Biochemist: The target is phosphoheptose isomerase from Planctomycetota.

Target sequence: MTNDHLKDQIQHATEVVRSVLHQPKPTLGIDLDGCVDEAPGFFQILSTVWPGDVLVITFRSDRERAIADLEKHRIRFTDVVLVNSFDQKAEVIAERQVSFYIDDQPEMLRNISAKTAVMLFRNEGNFDFEDKKWMFSDRTGKLV

Starting antibody Fv: VH: QVQLQESGPGLVKPSQTLSLTCSFSGFSIGRSSARPGWIRQPSGKGLEWLAYISRDDDKDYNPSLKSRLTISKDTSKNQVSLKITSVTAADTAVYFCARIYKGLFGYWGQGTLVTVSS VL: DIQMTQSTSSLSASVGDRVTITCRASQRIDNFLAWYQQKPGKAVKLLIYYAKNLLSGVPSRFSGSGSGTDYTLTISSLQQEDFATYFCQQFYSDSYTFGQGTKLEIK

Co-folded model of the target and the binder:
Amino acid sequence: MTNDHLKDQIQHATEVVRSVLHQPKPTLGIDLDGCVDEAPGFFQILSTVWPGDVLVITFRSDRERAIADLEKHRIRFTDVVLVNSFDQKAEVIAERQVSFYIDDQPEMLRNISAKTAVMLFRNEGNFDFEDKKWMFSDRTGKLV
Amino acid sequence: QVQLQESGPGLVKPSQTLSLTCSFSGFSIGRSSARPGWIRQPSGKGLEWLAYISRDDDKDYNPSLKSRLTISKDTSKNQVSLKITSVTAADTAVYFCARIYKGLFGYWGQGTLVTVSS
Amino acid sequence: DIQMTQSTSSLSASVGDRVTITCRASQRIDNFLAWYQQKPGKAVKLLIYYAKNLLSGVPSRFSGSGSGTDYTLTISSLQQEDFATYFCQQFYSDSYTFGQGTKLEIK
Repeated sequence: MTNDHLKDQIQHATEVVRSVLHQPKPTLGIDLDGCVDEAPGFFQILSTVWPGDVLVITFRSDRERAIADLEKHRIRFTDVVLVNSFDQKAEVIAERQVSFYIDDQPEMLRNISAKTAVMLFRNEGNFDFEDKKWMFSDRTGKLV
Repeated sequence: QVQLQESGPGLVKPSQTLSLTCSFSGFSIGRSSARPGWIRQPSGKGLEWLAYISRDDDKDYNPSLKSRLTISKDTSKNQVSLKITSVTAADTAVYFCARIYKGLFGYWGQGTLVTVSS
Repeated sequence: DIQMTQSTSSLSASVGDRVTITCRASQRIDNFLAWYQQKPGKAVKLLIYYAKNLLSGVPSRFSGSGSGTDYTLTISSLQQEDFATYFCQQFYSDSYTFGQGTKLEIK
């Protein structure tokens, strides 16, 4: 391999690295109850390897207890945001520019813009595996 | 299908310990974050939450009764138990077990009457 | 503790009637409220969660409304099977509390 070929390979690799480094790092949003506490090993790994901010958005009213539970599960998090409505969850997701969001409640679909990818975490608390139906609904007063 | 069934003594003498057991089916108390717990209802009165327990053995009790309550679980039998020490006539009630998820009591047993009488 | 008050302990109605049951919290609970149905000898049933959302399988004649401290359960056209006792419950705090119940009886 000539010195000119090696120089070209190094320049190409340098340009690829610069392109990756200049991209904004996506923010991950996660729910605590019904997500982290259902699969703590998965969310520990996900939070630790995630390249951007990790935002916990939770319906809990006790911040100190929420943080203690996250630390018990060894979750890496940038911030914990307490909310008390589905609208407030969606507002936080928009304001904080959350790129990916994981929650166990389908009600979140109604209020989150298409700019955020939403993943629903199915578990024994939100899905009846015998009747094969969701316990919770994204529609008030109607079956899903 | 999630099903819950209470088992209790029916009659307990004052000053004794009341022991209750709840058997779960269609739901694993060892794997799910939903929490088994206990509620009671004295005759003609409202509902009073007593305790719940997580799969990780974290326990929460009604503060007014905490000194007399002990909740425990047996994951291999898929059962949860409640003990109430030093019972009096005021502990006469129907006792329900429930599955609690995010503060919501989504599944209840049919209840078992416990009478405290000498 | 957050006190939950159902001001009406008993309510008489006929099949087909529209019925409203009220619940008040001693502080703001901001939609952390659920409604339950209790019939003698039967398991208690969750009907409504987060004030306004029906649990899967609950008939659409049931609805919830309210905010802050004041909440209502409405049954738009009573059926025979709806005669029961109804409880509200807050889950804003980890010390869950229930209203004393409203018994819905046949007129």

Structural biologist: The structures are computer models, and the effects on binding are predicted from them rather than measured.

Biochemist: Numbering sequentially along each chain, what does VH Ser33→Arg + VL Phe32→Asn do?

Structural biologist: It gives a far poorer predicted binder than the start, which remains the reference. VH Ser33 in CDR-H1 hydrogen-bonds to target Glu38, and VL Phe32 in CDR-L1 rests against target Phe59 and Asn84. The variant cannot be placed reliably, so its contacts are unknown.

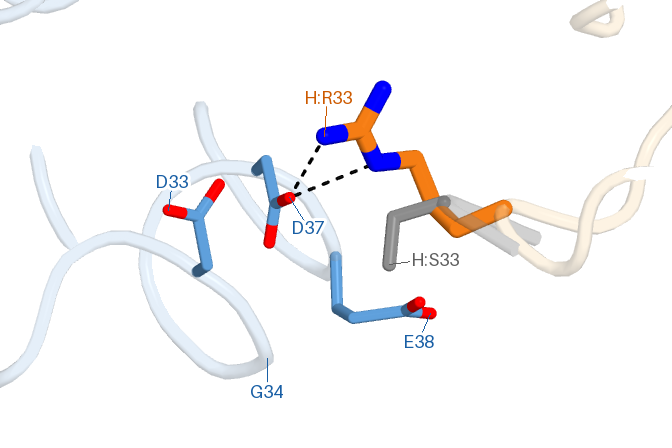
VH Ser33→Arg near target Asp37 and Glu38, with the old side chain gray, the new one orange and target residues blue. These views use one predicted model apiece and draw its polar contacts as dashes; the discussion ignores those that don't recur across predictions.

Biochemist: What about VH Asp60→Glu + VH Gly103→Gln?

Structural biologist: That is a better predicted binder and becomes the reference. The longer acid in CDR-H2 keeps the salt bridge to target Arg65, while the glutamine in CDR-H3 grazes target Phe59, where glycine has no stable contact. Either could account for the gain.

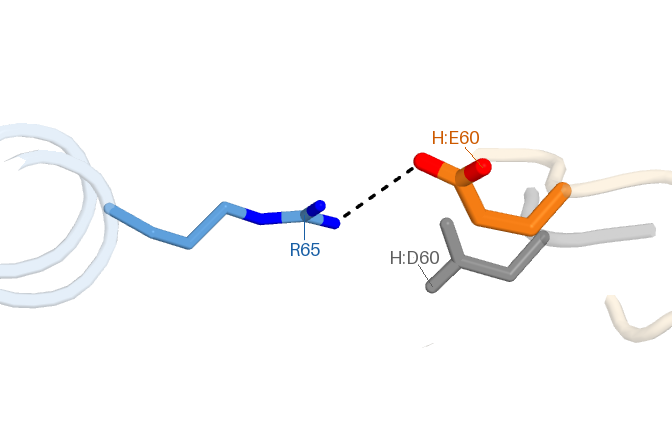
VH Asp60→Glu beside target Arg65.

Biochemist: And VL Phe32→Asp alone?

Structural biologist: A far poorer predicted binder, with no dependable placement. The reference's ring lies against target Phe59, Arg60, Ser61 and Asn84, a surface that a small, charged side chain probably cannot cover.

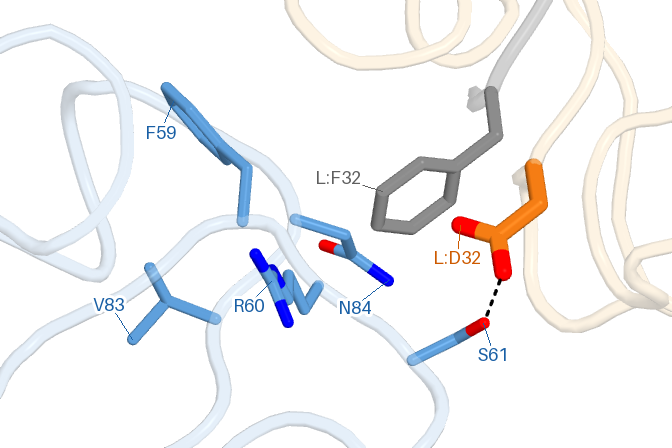
VL Phe32→Asp with target Phe59, Arg60, Ser61 and Asn84.

Biochemist: How does VH Ser32→Thr + VL Phe91→Gly fare?

Structural biologist: Predicted binding is about the same, so the reference stands. The threonine sits more closely against target Glu124 and adds a hydrogen bond to target Glu38, without a net benefit. VL position 91 has no lasting target contact either way.

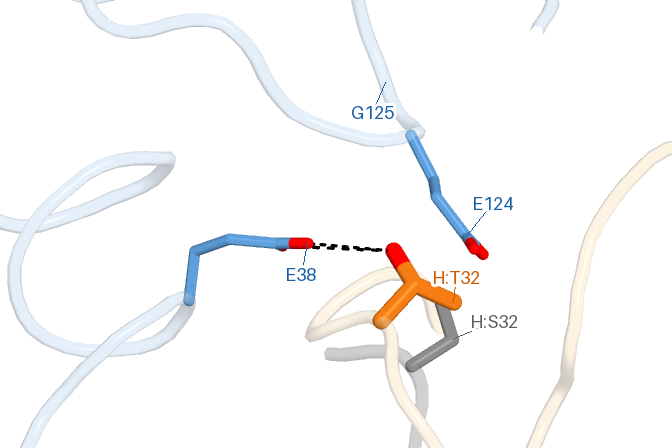
VH Ser32→Thr near target Glu38 and Glu124.

Biochemist: What happens with VL Tyr49→Phe?

Structural biologist: It is a comparable predicted binder and is not kept. This framework tyrosine lies against target Phe86 and hydrogen-bonds to target Glu107. Phenylalanine only brushes target Phe86 and Gln105, so the hydroxyl seems dispensable here.

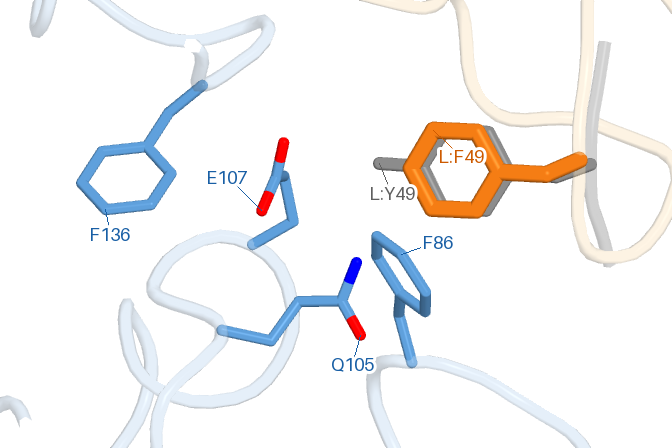
VL Tyr49→Phe with target Phe86, Gln105 and Glu107.

Biochemist: And VL Tyr92→Asn, in CDR-L3?

Structural biologist: This one is a poorer predicted binder. The backbone hydrogen bond to target Ser61 survives, but the ring's packing against that serine gives way to a side-chain hydrogen bond. The packing is apparently worth more.

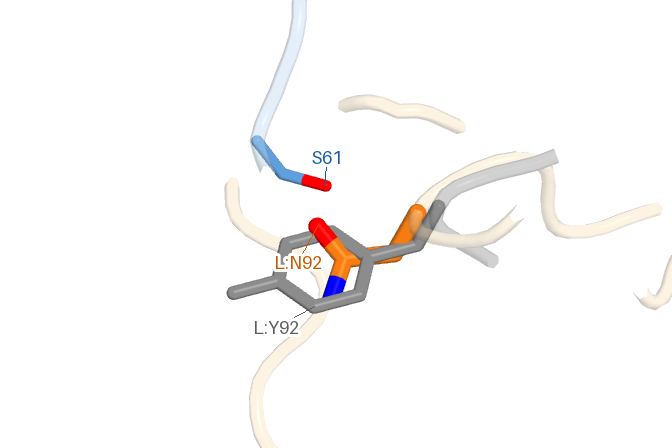
VL Tyr92→Asn beside target Ser61.

Biochemist: What comes of VH Tyr101→Leu + VL Leu54→Asp?

Structural biologist: Predicted binding hardly changes, and neither is kept. Leucine in CDR-H3 still meets target Gly125 but loses tyrosine's hydrogen bonds to target Asp104 and Asn123. VL position 54 makes no consistent contact. Elsewhere, VH Arg31 gains a salt bridge to target Glu124 and VH Lys102 loses its bond to target Gln105, so gains and losses may cancel.

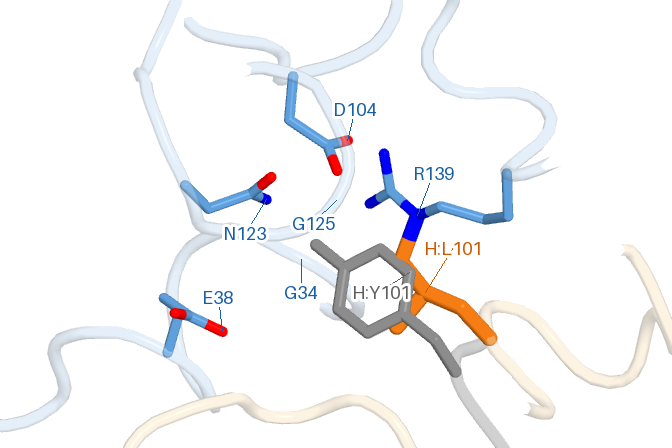
VH Tyr101→Leu with target Asp104, Asn123 and Gly125.

Biochemist: How about VH Lys102→His + VL Tyr92→Asp?

Structural biologist: The pair makes a poorer predicted binder. The lysine forms salt bridges with target Asp31 and Asp104; histidine, mostly uncharged, replaces them with a hydrogen bond to the latter. That acidic patch probably prefers a positive charge. However, VL position 92 again loses its packing against target Ser61, which could itself explain the drop.

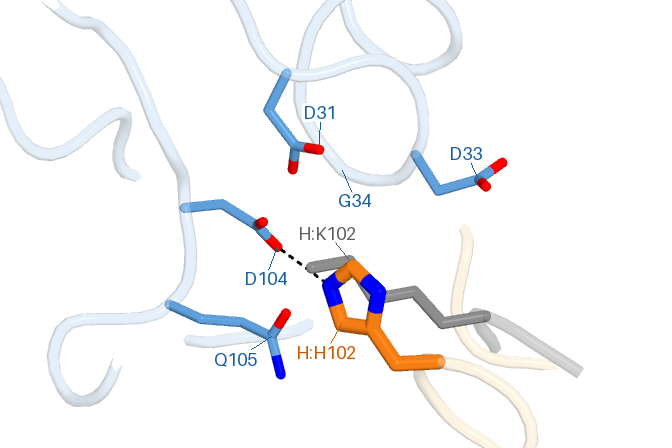
VH Lys102→His among target Asp31, Asp33, Asp104 and Gln105.

Biochemist: And VH Tyr101→Lys + VL Phe32→Gln?

Structural biologist: The result is a far poorer predicted binder, with no trustworthy model of its contacts. The tyrosine that bonds to target Asp104 and Asn123 is gone, as is the ring against target Phe59. I suspect the latter loss, since every variant lacking VL Phe32 falls sharply, though the lysine may contribute.

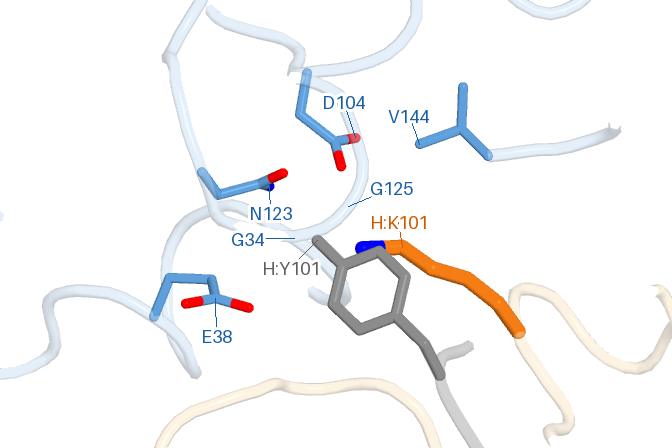
VH Tyr101→Lys near target Glu38, Asp104 and Asn123.

Biochemist: What does VH Ser54→Asp do?

Structural biologist: It yields a better predicted binder, the new reference. Serine has no regular partner, whereas aspartate forms a salt bridge with target Lys72. VH Asp56 and Asp58 lie nearby in CDR-H2, so the gain plausibly comes from more negative charge around that lysine.

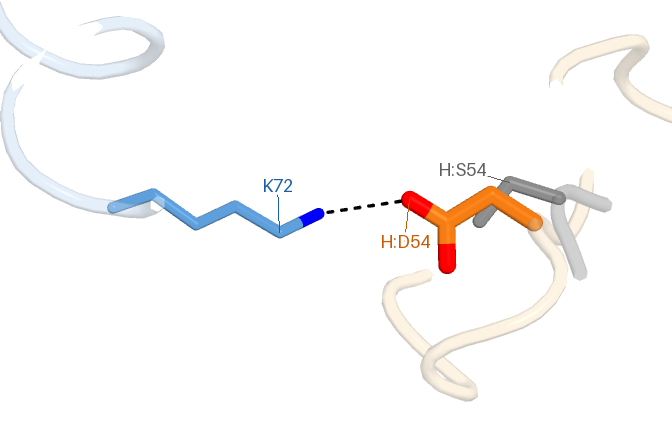
VH Ser54→Asp beside target Lys72.

Biochemist: What about VL Asp30→His + VL Asp94→Gln?

Structural biologist: That variant is a poorer predicted binder. VL position 30 only skims target Asn84 either way. The glutamine still lies against target Arg65 but lacks aspartate's salt bridge to it, which is the likelier cause.

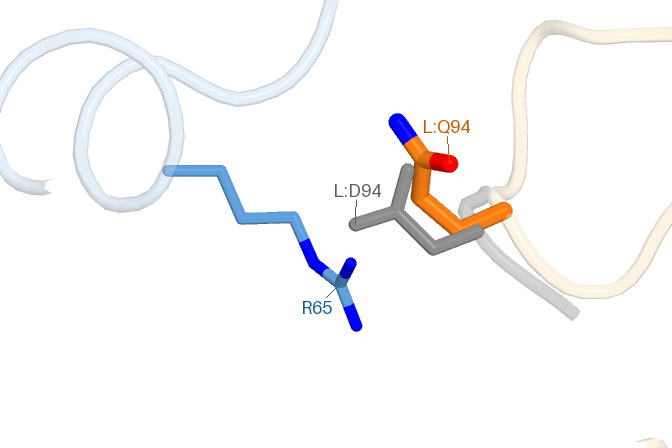
VL Asp94→Gln beside target Arg65.

Biochemist: How does VH Tyr101→Leu + VL Asn53→Tyr + VL Asp94→Tyr turn out?

Structural biologist: It is a better predicted binder, and all three enter the reference. VL Tyr53 in CDR-L2 keeps the packing against target Phe86 and adds a hydrogen bond to its backbone. VL Tyr94 trades the salt bridge for packing against target Arg65 and a hydrogen bond to target Arg60. VH Leu101 gives up hydrogen bonds and only grazes target Gly125, so the new tyrosines probably supply the gain, though neither is tested alone.

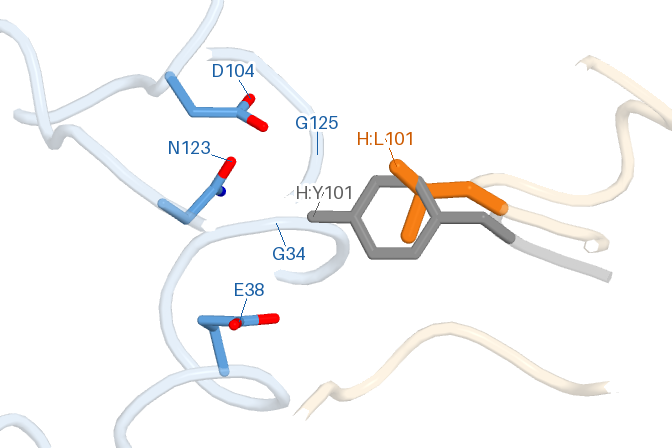
VH Tyr101→Leu with target Glu38, Asn123 and Gly125.

Biochemist: And VL Lys52→Asp + VL Tyr53→Val?

Structural biologist: Together they give a poorer predicted binder. Valine still meets target Phe86, but its side chain cannot hydrogen-bond to that backbone. The aspartate loses lysine's faint contact with target Arg139. This fits a useful role for the tyrosine without isolating it.

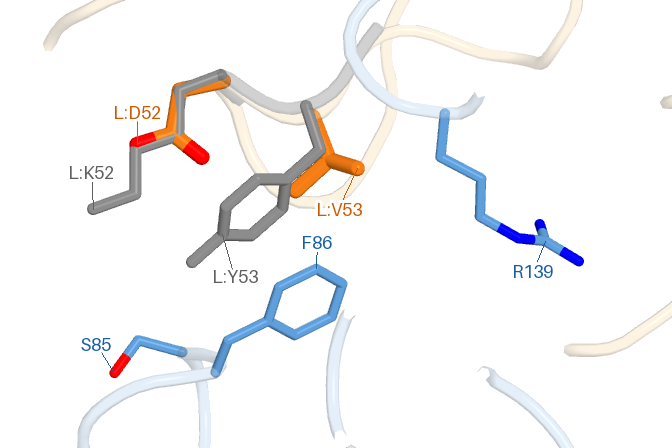
VL Lys52→Asp + VL Tyr53→Val with target Phe86 and Arg139.

Biochemist: What happens with VH Ser33→Arg + VL Tyr49→Thr + VL Ser56→Lys?

Structural biologist: Again, a poorer predicted binder. The arginine gains salt bridges to target Asp37, Glu38 and Asp104, but the backbone hydrogen bond to target Glu38 disappears. The threonine loses tyrosine's contacts with target Phe86 and Gln105, and VL position 56 leaves target Ser137 for Gly141. The new salt bridges apparently do not offset the losses.

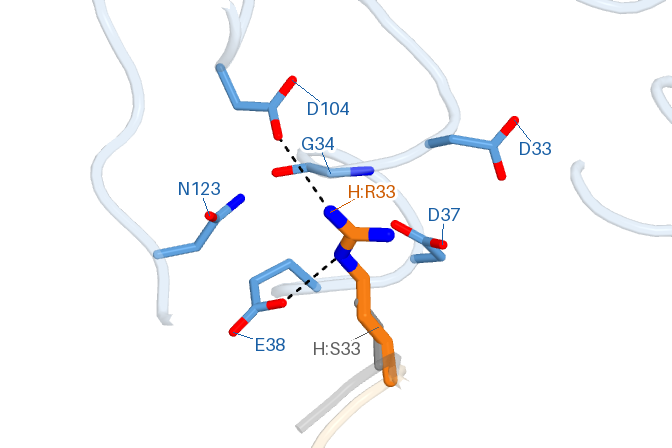
VH Ser33→Arg among target Asp37, Glu38 and Asp104.

Biochemist: How about VH Arg55→Ser + VH Leu101→Tyr + VL Asn31→Ser?

Structural biologist: As a predicted binder it roughly matches the reference, which stays. Tyrosine regains hydrogen bonds to target Asp104 and Asn123, while VH position 55 loses those to the backbone of target Asp37 and Glu38. These may balance. VL position 31 brushes target Asn84 in both designs.

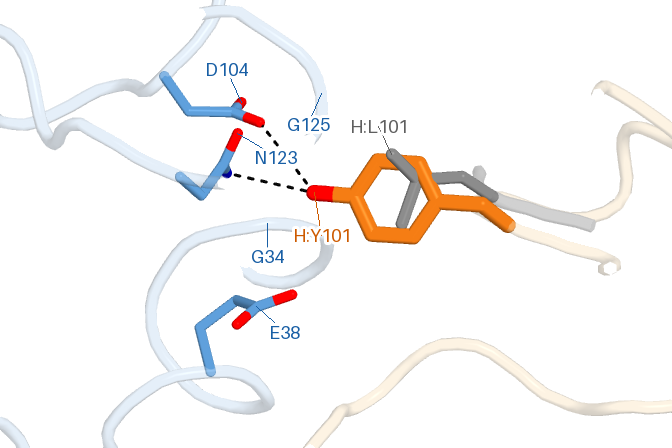
VH Leu101→Tyr with target Asp104, Asn123 and Gly125.

Biochemist: And VH Ser33→Gly + VL Tyr94→Asn?

Structural biologist: This trial produces a poorer predicted binder. Glycine keeps the backbone hydrogen bond to target Glu38 but loses serine's side-chain bond and its packing against target Asp37 and Glu38. Asparagine stays against target Arg65 without bonding to target Arg60. Either loss could matter, despite contacts gained elsewhere.

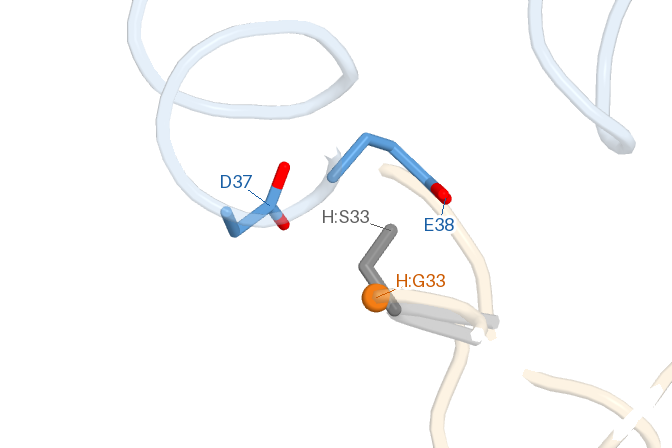
VH Ser33→Gly beside target Asp37 and Glu38.

Biochemist: What does VH Leu101→Tyr + VH Gly106→Asn do?

Structural biologist: It makes a better predicted binder, and both are kept. The tyrosine now nestles against target Gly34, Gly125, Asn126 and Phe136, where leucine only grazes Gly125. The asparagine, unlike glycine, reaches target Phe136. VH Leu104 also settles against that ring, and VH Tyr107 against target Met135. CDR-H3 seems to fit more closely as a whole, so neither substitution gets sole credit.

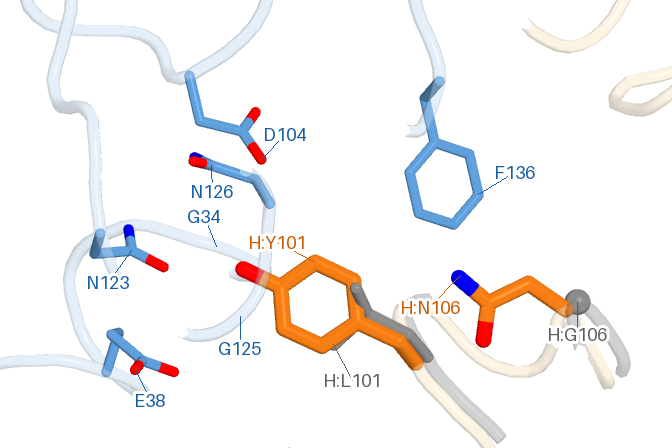
VH Leu101→Tyr + VH Gly106→Asn with target Gly34, Gly125, Asn126 and Phe136.

Biochemist: Which design ranks highest overall?

Structural biologist: That last variant, a far better predicted binder than the start, with a confidently modelled interface. It differs from the start by VH Ser54→Asp + VH Asp60→Glu + VH Gly103→Gln + VH Gly106→Asn + VL Asn53→Tyr + VL Asp94→Tyr.

Its sequence: VH: QVQLQESGPGLVKPSQTLSLTCSFSGFSIGRSSARPGWIRQPSGKGLEWLAYIDRDDDKEYNPSLKSRLTISKDTSKNQVSLKITSVTAADTAVYFCARIYKQLFNYWGQGTLVTVSS VL: DIQMTQSTSSLSASVGDRVTITCRASQRIDNFLAWYQQKPGKAVKLLIYYAKYLLSGVPSRFSGSGSGTDYTLTISSLQQEDFATYFCQQFYSYSYTFGQGTKLEIK

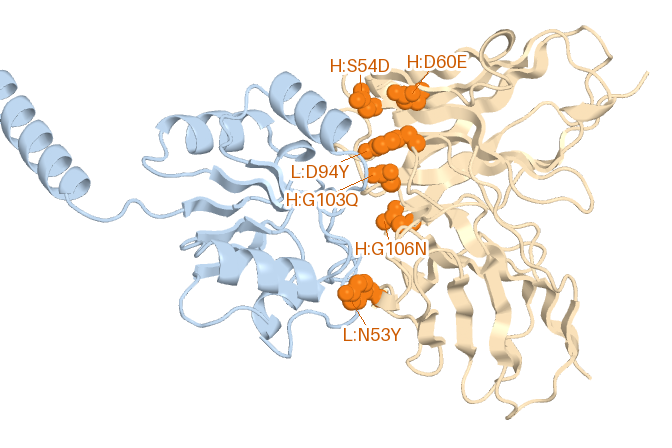
The whole final complex, with the target pale blue, the binder pale orange and side chains that differ from the start as orange spheres.

Biochemist: So what does this target want from a binder?

Structural biologist: The predictions favor aromatic side chains on VL. The clearest cases are VL Phe32 against target Phe59 and its neighbours, and VL Tyr92 against target Ser61. Combined substitutions also support tyrosines that both pack and hydrogen-bond, at VL 53 by target Phe86 and at VL 94 by target Arg60 and Arg65.

On VH, they favor matched charges: acids at 54, 56 and 58 around target Lys72, an acid at 60 facing target Arg65, and probably lysine at 102 by target Asp104. Of these, only VH Asp54 is tested alone. They also lean toward VH Ser33 at target Glu38, and VH Tyr101 with VH Asn106 around target Phe136.

Above all, avoid polar or charged replacements for VL Phe32. Be wary of shrinking the tyrosines at VL 53, 92 and 94, and do not assume that an extra hydrogen bond or salt bridge will improve predicted binding when packing is lost.